Changing a nanobody against a bacterial TerB family protein

The starting design is a 121-residue nanobody that sits with all three of its CDR loops against a mostly helical patch of its target, a bacterial TerB family tellurite resistance protein. Every structure and outcome here is a computer prediction, with no laboratory measurement behind it.

Target sequence: MPPLSELGKFKRLAELFVLAMKVNLTITHEQHQMAIYCLTEYGLSEHQAESFLNSGFEKLERGLIRNPELVMQAVADAFRPRDHGYILSQIQAILETQPITEEVQKFFDRCCEYLYHEM

Starting nanobody: QVQLQESGGGLVQAGGSLRLSCTYSGQTFFIIALGWFRQAPGKERETVATILWFNGSPQYADAVKGRFTISRDNAKDTVYLEMNSLKPEDTAVYYCASARVLEDGELYYNWGQGTQVTVSS

This is the structural model for those sequences.
């Protein structure tokens, strides 16, 4: 279980996952289960992961996430650069649970601007 | 599945120039980078140049900086390698490749069939 002082970064990651799930404006059970799984890889319980995702959905529904790039930047800042490739793979896994449209590709490309690092 | 087809290889004298082309088709979703790699006989395959899919940023191996240029033409679904001031050491089979992120965060490469470049003295 991650320490309480680090839970804020996982709330930001959950917000980014919510944005990935909503790219095509519909949410499937498979998308939701993939996002939960990805968060549990950091030691969160399924209940904690679902709670963080629900909070992210609520923010999005209320219009409180007005610029998705600010969420992408916050995640990039909160996680170590060596973790960014793994986060991109998690974003891709969530995106692949929905039809791959031009909007899906654009979202992934924007995430890469913040999370991809050349070696 | 992205499909890659190289062309433009051949025999050239030292100091000469050559332009390689790689046409990509099929599924290009989630590609991170396109690139050129080369393998000389008895050596390991090595990176020559890459170009990022999402912003077009190029990167070069030290051995080719200033001599080679990678570029991408989105209208033609083609990535190019312009090779100038060629040296015998540049002799190799040149491969076009695309890179994607795997579930563990590491890169996976999909390879073309390769094109021979031979630089004579």
């Amino acid at each position: 279980m991650p320490p309480l002082s680090e839970l804020g970064k996982f709330k930001r990651l959950a917000e980014l996952f919510v944005l990935a799930m909503k790219v095509n404006l519909t949410i499937t059970h498979e998308q939701h289960q993939m996002a939960i799984y990805c968060l549990t890889e950091y030691g969160l319980s399924e209940h904690q992961a679902e709670s963080f995702l629900n909070s992210g959905f609520e923010k999005l529904e209320r219009g409180l996430i007005r610029n998705p790039e600010l969420v992408m930047q916050a995640v990039a800042d909160a996680f170590r650069p060596r973790d960014h490739g793994y986060i991109l793979s998690q974003i891709q896994a969530i995106l692949e649970t929905q039809p791959i449209t031009e909007e899906v590709q654009k979202f992934f490309d924007r995430c890469c601007e913040y999370l991809y690092h050349e070696m | 599945q992205v499909q890659l087809q190289e062309s433009g290889g051949g025999l050239v004298q030292a100091g000469g120039s050559l332009r390689l082309s790689c046409t990509y088709s099929g599924q290009t979703f989630f590609i991170i980078a396109l690139g050129w790699f080369r393998q000389a006989p008895g050596k390991e395959r090595e990176t020559v140049a890459t170009i990022l899919w999402f912003n077009g940023s190029p990167q070069y191996a030290d051995a080719v900086k200033g001599r080679f240029t990678i570029s991408r033409d989105n209208a033609k679904d083609t990535v190019y390698l312009e090779m100038n001031s060629l040296k015998p050491e540049d002799t190799a089979v040149y491969y076009c490749a695309s890179a994607r992120v795997l579930e563990d965060g590491e890169l996976y490469y999909n390879w073309g069939q390769g094109t021979q470049v031979t630089v004579s003295s």

Residues are numbered sequentially along each chain, not by an antibody scheme. In CDR1, binder F29 rests on target I100 and Q105. Binder F30 lies among target Q92, L95, E96, I100, V104 and F108, with a backbone hydrogen bond to Q105, and binder I32 meets target Y116. In CDR2, binder L52 touches target Y116 and E118, binder F54 covers target D109, C112, E113 and Y116, and binder Q59 reaches target E118. In CDR3, binder V101 leans on target S89, to which binder E103 makes a backbone hydrogen bond.

Each trial alters the incumbent, meaning the best design so far, and is compared with it. All changes are in the binder.

1. Does F29S+E103S sacrifice binding strength? No, predicted strength improves, and this variant becomes the incumbent. In CDR1, the small serine only grazes target I100 and Q105, where phenylalanine rested. In CDR3, S103 keeps the backbone hydrogen bond to target S89, and binder L107 gains contact with target Y116. Shedding a bulky ring or a negative charge may help, but the changes arrive together and neither can take the credit.

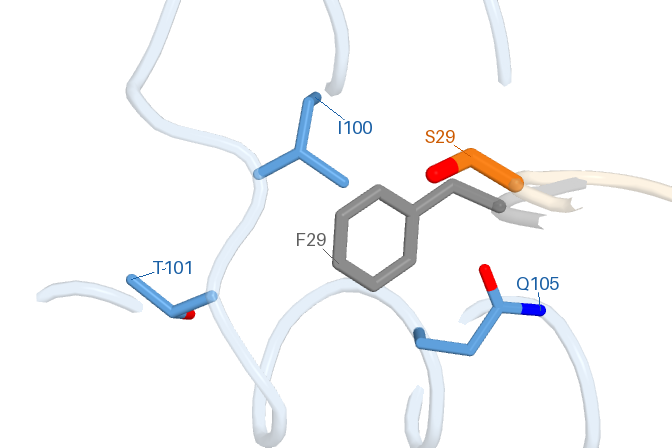
F29S is shown with the old side chain in gray, the new one in orange, and target I100, T101 and Q105 in blue. The close-ups each come from a single predicted structure, whose polar contacts are dashed; the text counts only contacts that most of the models share.

2. Is the S103V variant an improvement over the incumbent for binding the target? No, it is predicted to be on par, so S103 stays. Valine makes the same backbone hydrogen bond to target S89, while binder L107 slips off target Y116. A bond made through the main chain needs no particular side chain, which may explain the tolerance.

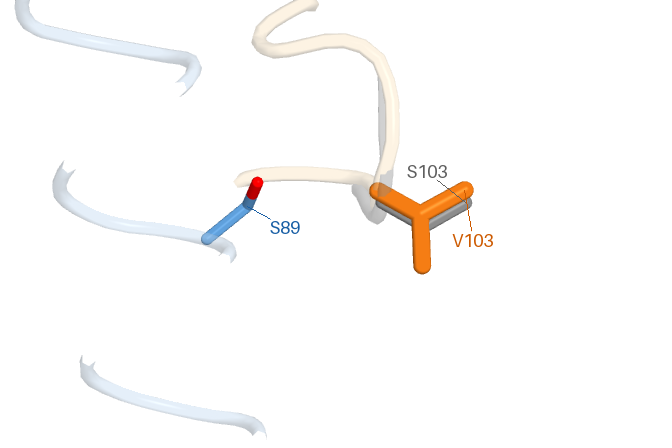
S103V is shown beside target S89.

3. What is the binding outcome of F30Y? A predicted reduction, so F30 stays. Phenylalanine sits in a pocket formed by the hydrophobic target residues L95, I100, V104 and F108, together with Q92 and E96. With tyrosine, the nanobody adopts a different pose and residue 30 has no lasting contact. The pocket probably has trouble accommodating the added hydroxyl, which needs both room and a hydrogen bond partner.

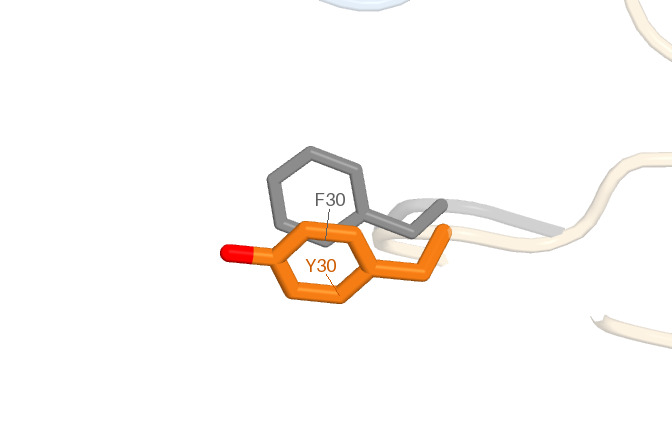
F30Y is shown with the old binder laid onto the new pose and no target residue near enough to draw.

4. Does I32V sacrifice binding strength? No, modelled strength is preserved, and the incumbent keeps I32. This CDR1 isoleucine touches target C112 and Y116, whereas the shorter valine touches F108 and Y116. Binder V101 also shifts from target S89 to G85, and binder L107 leaves target Y116. Either branched hydrophobic side chain seems adequate for this largely nonpolar spot.

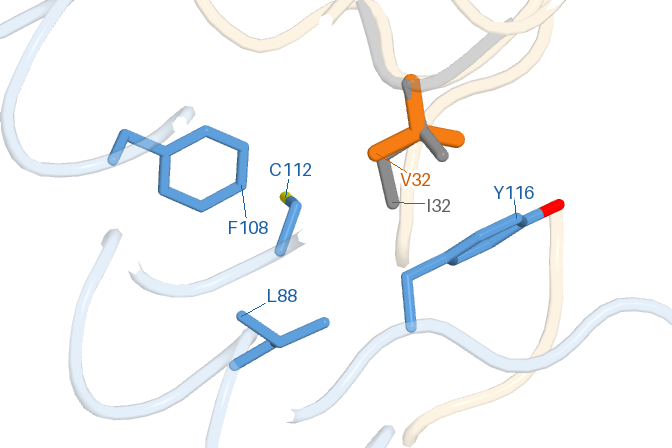
I32V is shown with target L88, F108, C112 and Y116.

5. Is F30E an improvement over the incumbent? No, it is a predicted step backward and is dropped. The pose again changes, and glutamate holds none of the phenylalanine's pocket contacts, nor its backbone hydrogen bond to target Q105. Burying a charge among hydrophobic residues is costly, and the acidic target E96 may add repulsion.

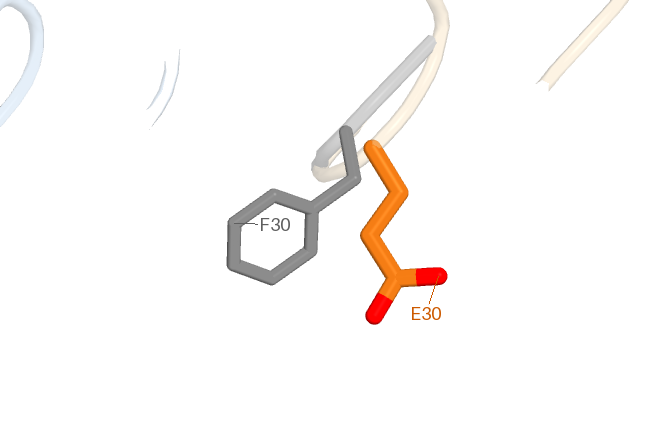
F30E is shown with the old binder overlaid on the new pose, where no target residue lies close enough to appear.

6. What is the binding outcome of F30T+T50I? A large predicted reduction, and the incumbent stands. Beforehand, binder F30 fills its pocket and binder T50, in CDR2, touches target M119. The variant cannot be placed reliably on the target, so its contacts are unknown. Threonine is plausibly too small to replace the ring, although T50I may share the blame.

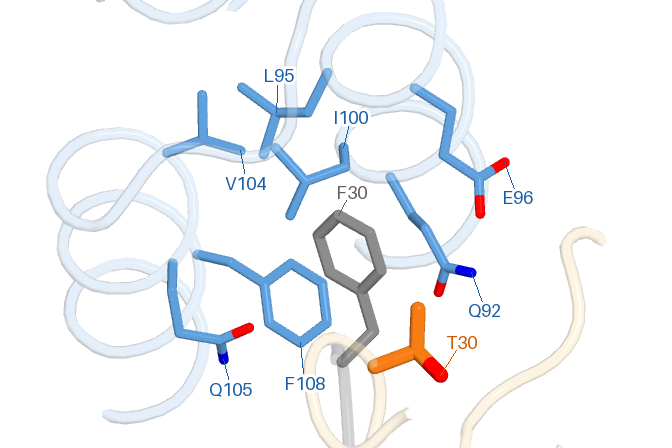
F30T is shown with the variant laid onto the earlier pose, among target Q92, L95, E96, I100, V104, Q105 and F108.

7. Does F54Y+D104L sacrifice binding strength? Yes, predicted strength falls, and neither change is kept. In CDR2, tyrosine lies against target D109, C112 and E113, just as phenylalanine does. In CDR3, aspartate brushes target Y86, and leucine brushes Y86 and S89. Such similar contacts neither explain the loss nor show which change causes it.

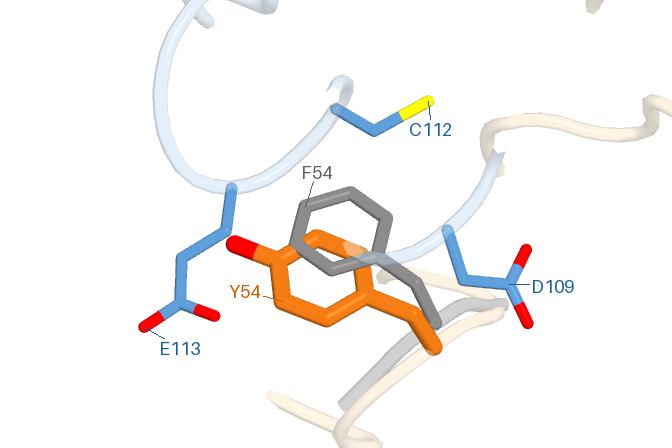
F54Y is shown against target D109, C112 and E113.

8. Is the A33F variant an improvement over the incumbent? No, its computed binding is on par, and it is set aside. The CDR1 alanine touches target M119, while the much larger phenylalanine meets target Y116 instead. Binder L107 loses its own contact with that tyrosine, so the ring may simply exchange one set of contacts for another of similar worth.

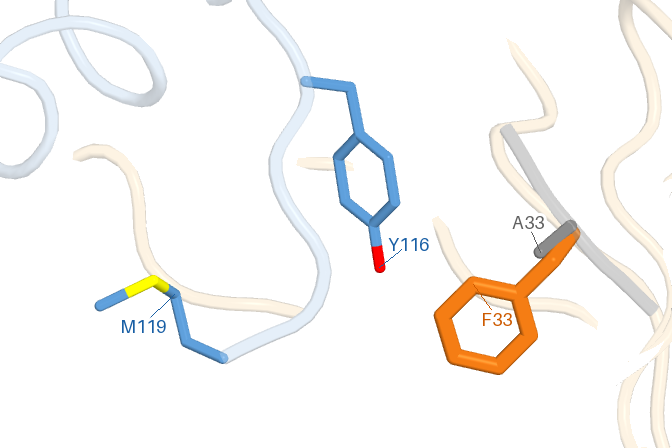
A33F is shown with target Y116 and M119.

9. What is the binding outcome of A33I? A predicted improvement, and I33 joins the incumbent. Isoleucine also trades target M119 for Y116, but here binder L107 stays in contact. Since phenylalanine reaches the same tyrosine without benefit, shape seems to matter: a compact, branched hydrophobic side chain may fit against the target's ring better than a bulky aromatic one.

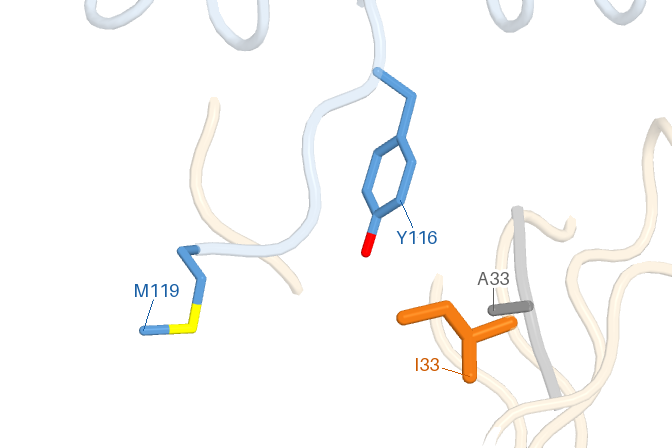
A33I is shown with target Y116 and M119.

10. Does I33T+L107A sacrifice binding strength? Yes, a great deal of predicted strength is lost, so both changes are discarded. Binder I33 and, from CDR3, L107 both press on target Y116. Threonine only skims it, alanine has no stable contact, and binder I32 also loses target C112. Thinning the hydrophobic cover around the tyrosine is a likely cause, though the share of each change is unknown.

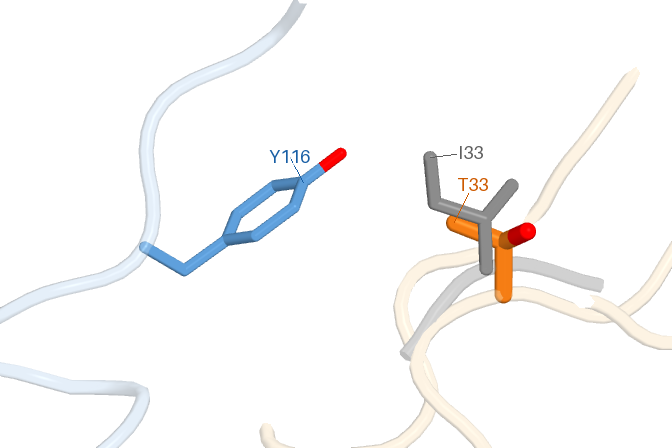
I33T is shown next to target Y116.

11. Is F54K an improvement over the incumbent? No, it is a long step backward in predicted binding, and F54 remains. Phenylalanine spans target D109, C112, E113 and Y116. Lysine keeps the two acidic residues and even forms a salt bridge with E113, but gives up C112 and Y116. An exposed salt bridge competes with water, and this one apparently cannot repay the loss of the ring's packing.

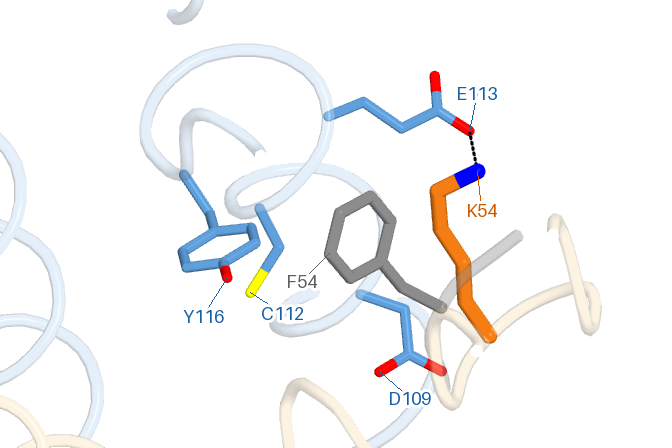
F54K is shown with target D109, C112, E113 and Y116.

12. What is the binding outcome of F30M+D104P? A large computed reduction, leaving the incumbent in place. Methionine retains target Q92, L95 and F108 and the backbone bond to Q105, but misses E96, I100 and V104. Proline settles on target Y86, which aspartate hardly reached. Binder V101 swaps its packing on target L88 for a backbone hydrogen bond to Q92, binder S103 loses its bond to target S89, and binder I33 leaves target Y116. An underfilled pocket, a CDR3 reshaped by rigid proline, or both could be responsible.

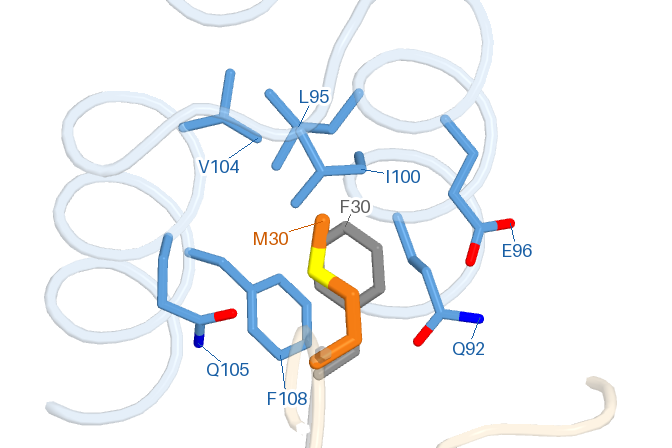
F30M is shown among target Q92, L95, E96, I100, V104, Q105 and F108.

13. Does L102A sacrifice binding strength? No, predicted strength improves, and A102 is carried forward. Leucine and alanine at this CDR3 position both make only glancing contact with target S89, and binder L107 comes away from target Y116. The contacts do not explain the gain. They do suggest that the L107 contact is dispensable.

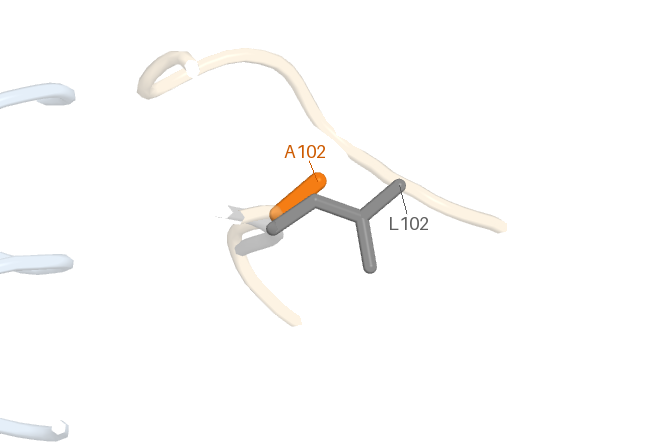
L102A is shown with no target residue close enough to draw.

14. Is the F54L variant an improvement over the incumbent? No, it is predicted to be a major step backward and is not kept. The nanobody takes another pose, in which residue 54 leaves target D109, C112, E113 and Y116 for Q92, L95 and F108, part of the pocket that binder F30 occupies in the incumbent. Hydrophobicity alone seems insufficient at position 54, where a broad, flat ring may help hold the original arrangement.

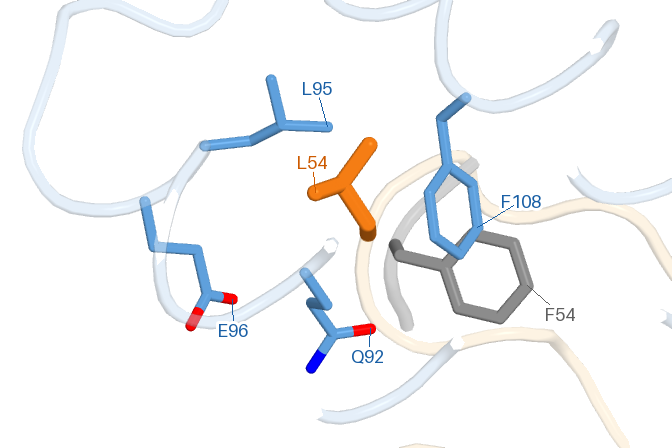
F54L is shown with the old binder laid onto the new pose, near target Q92, L95, E96 and F108.

15. What is the binding outcome of F54N+S103R? A predicted reduction, so the incumbent is unchanged. Asparagine touches target D109 and hydrogen bonds to E113, but lacks the ring's contacts with C112 and Y116. Arginine preserves serine's backbone bond to target S89. Elsewhere, binder V101 gains target G85 and binder L107 regains target Y116, while a salt bridge from binder R100 to target E96 breaks. Earlier results at position 54 point toward the missing ring, though this pair cannot settle the matter.

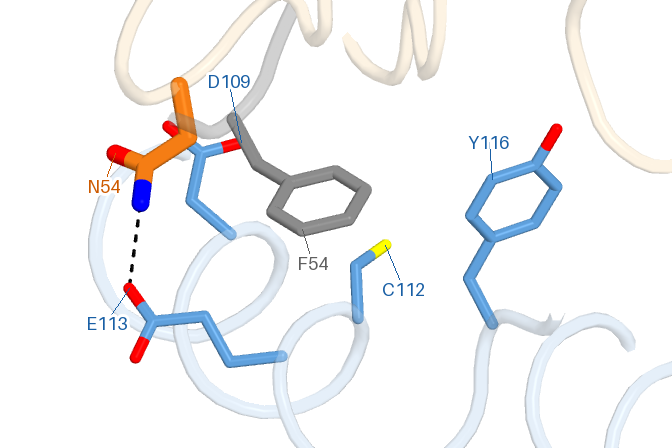
F54N is shown with target D109, C112, E113 and Y116.

16. Does S103R alone sacrifice binding strength? No, expected strength is preserved, and the incumbent keeps serine. Arginine maintains the backbone bond to target S89 and adds both another hydrogen bond to it and a salt bridge with target E41. These bring no clear gain, perhaps because fixing a long, well-hydrated side chain has its own cost. The result also makes F54N the likelier cause of the previous loss.

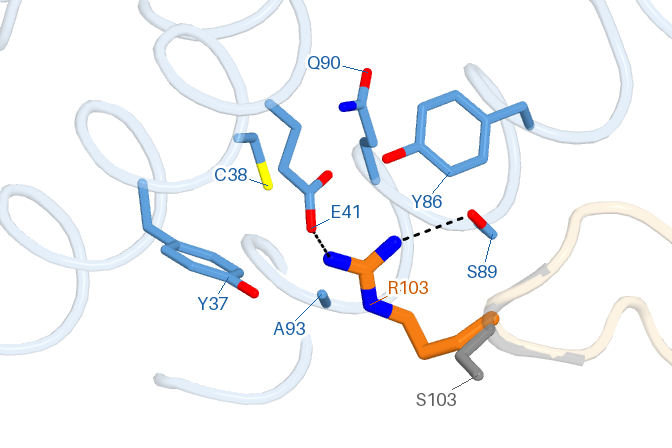
S103R is shown with target Y37, C38, E41, Y86, S89, Q90 and A93.

17. Is R100E+V101N an improvement over the incumbent? No, modelled binding takes a large step backward, and both CDR3 changes are dropped. Binder R100 pairs with target E96, whereas glutamate loses that salt bridge and scarcely reaches target Q92. Binder V101 rests on target L88 and S89, whereas asparagine keeps only S89. Binder F30 also loses its backbone bond to target Q105, and binder I32 loses target F108 and C112. Charge repulsion and lost hydrophobic contact may both contribute, but neither is isolated.

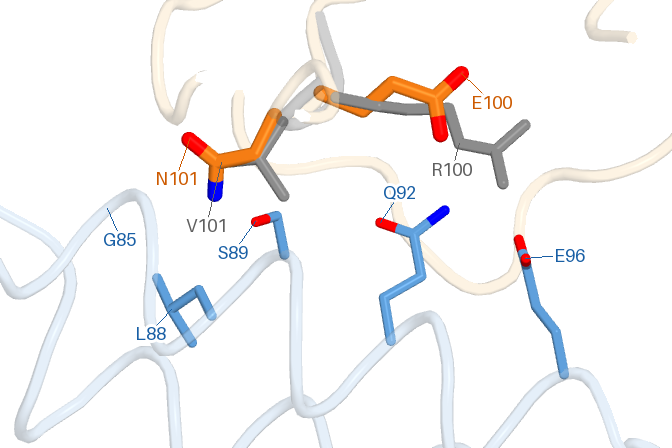
R100E+V101N is shown with target G85, L88, S89, Q92 and E96.

18. What is the binding outcome of F54I? A large predicted reduction, so phenylalanine stays. Isoleucine touches target D109 and E113 but no longer C112 or Y116. Binder L107 returns to target Y116, while binder R100 loses its salt bridge with target E96. The branched shape that suits position 33 probably lacks the reach and flat face needed here.

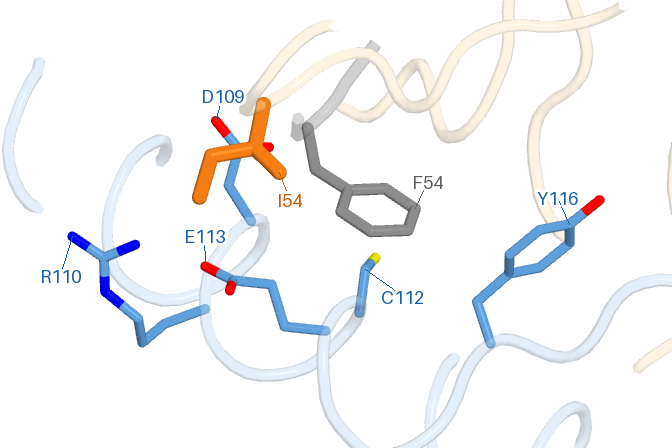
F54I is shown with target D109, R110, C112, E113 and Y116.

The best design overall is the incumbent from trial 13, carrying F29S+A33I+L102A+E103S. It is predicted to bind far better than the starting design, and its interface is modelled with confidence.

Final nanobody: QVQLQESGGGLVQAGGSLRLSCTYSGQTSFIIILGWFRQAPGKERETVATILWFNGSPQYADAVKGRFTISRDNAKDTVYLEMNSLKPEDTAVYYCASARVASDGELYYNWGQGTQVTVSS

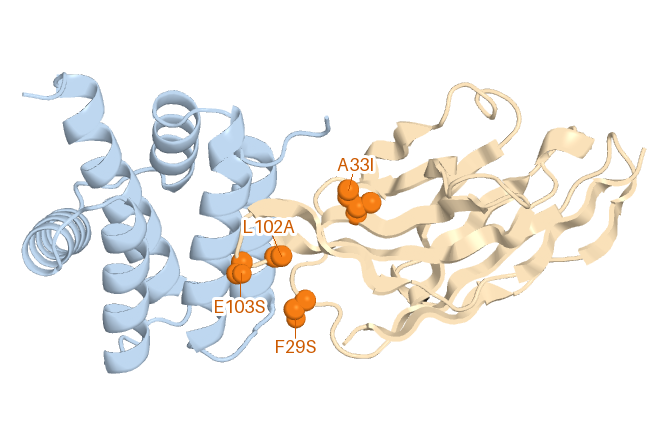
The whole final complex is shown with the target in pale blue, the binder in pale orange, and the side chains that differ from the start as orange spheres.

For this target, the predictions favor a binder anchored by two phenylalanines. Binder F30 fills the pocket around target L95, I100, V104 and F108 and bonds through its backbone to Q105, while binder F54 lies across target D109, C112, E113 and Y116. Binder I32, I33 and L52 add hydrophobic cover around target Y116. Valine serves about as well at position 32, and isoleucine does better than alanine or phenylalanine at 33.

In CDR3, the favored design pairs binder R100 with target E96 and sets binder V101 on target L88 and S89, although those two positions are tested only together. Alanine is preferred to leucine at 102. Position 103 bonds through its backbone and accepts serine, valine or arginine about equally.

The predictions argue against replacing either anchoring phenylalanine, since every variant that does so fares worse, whether the substitute is polar, charged, aliphatic or tyrosine. They also discourage trimming positions 33 and 107 together, or combining an acid at 100 with a polar residue at 101. At this site, they reward well-fitted hydrophobic packing more than added salt bridges or hydrogen bonds.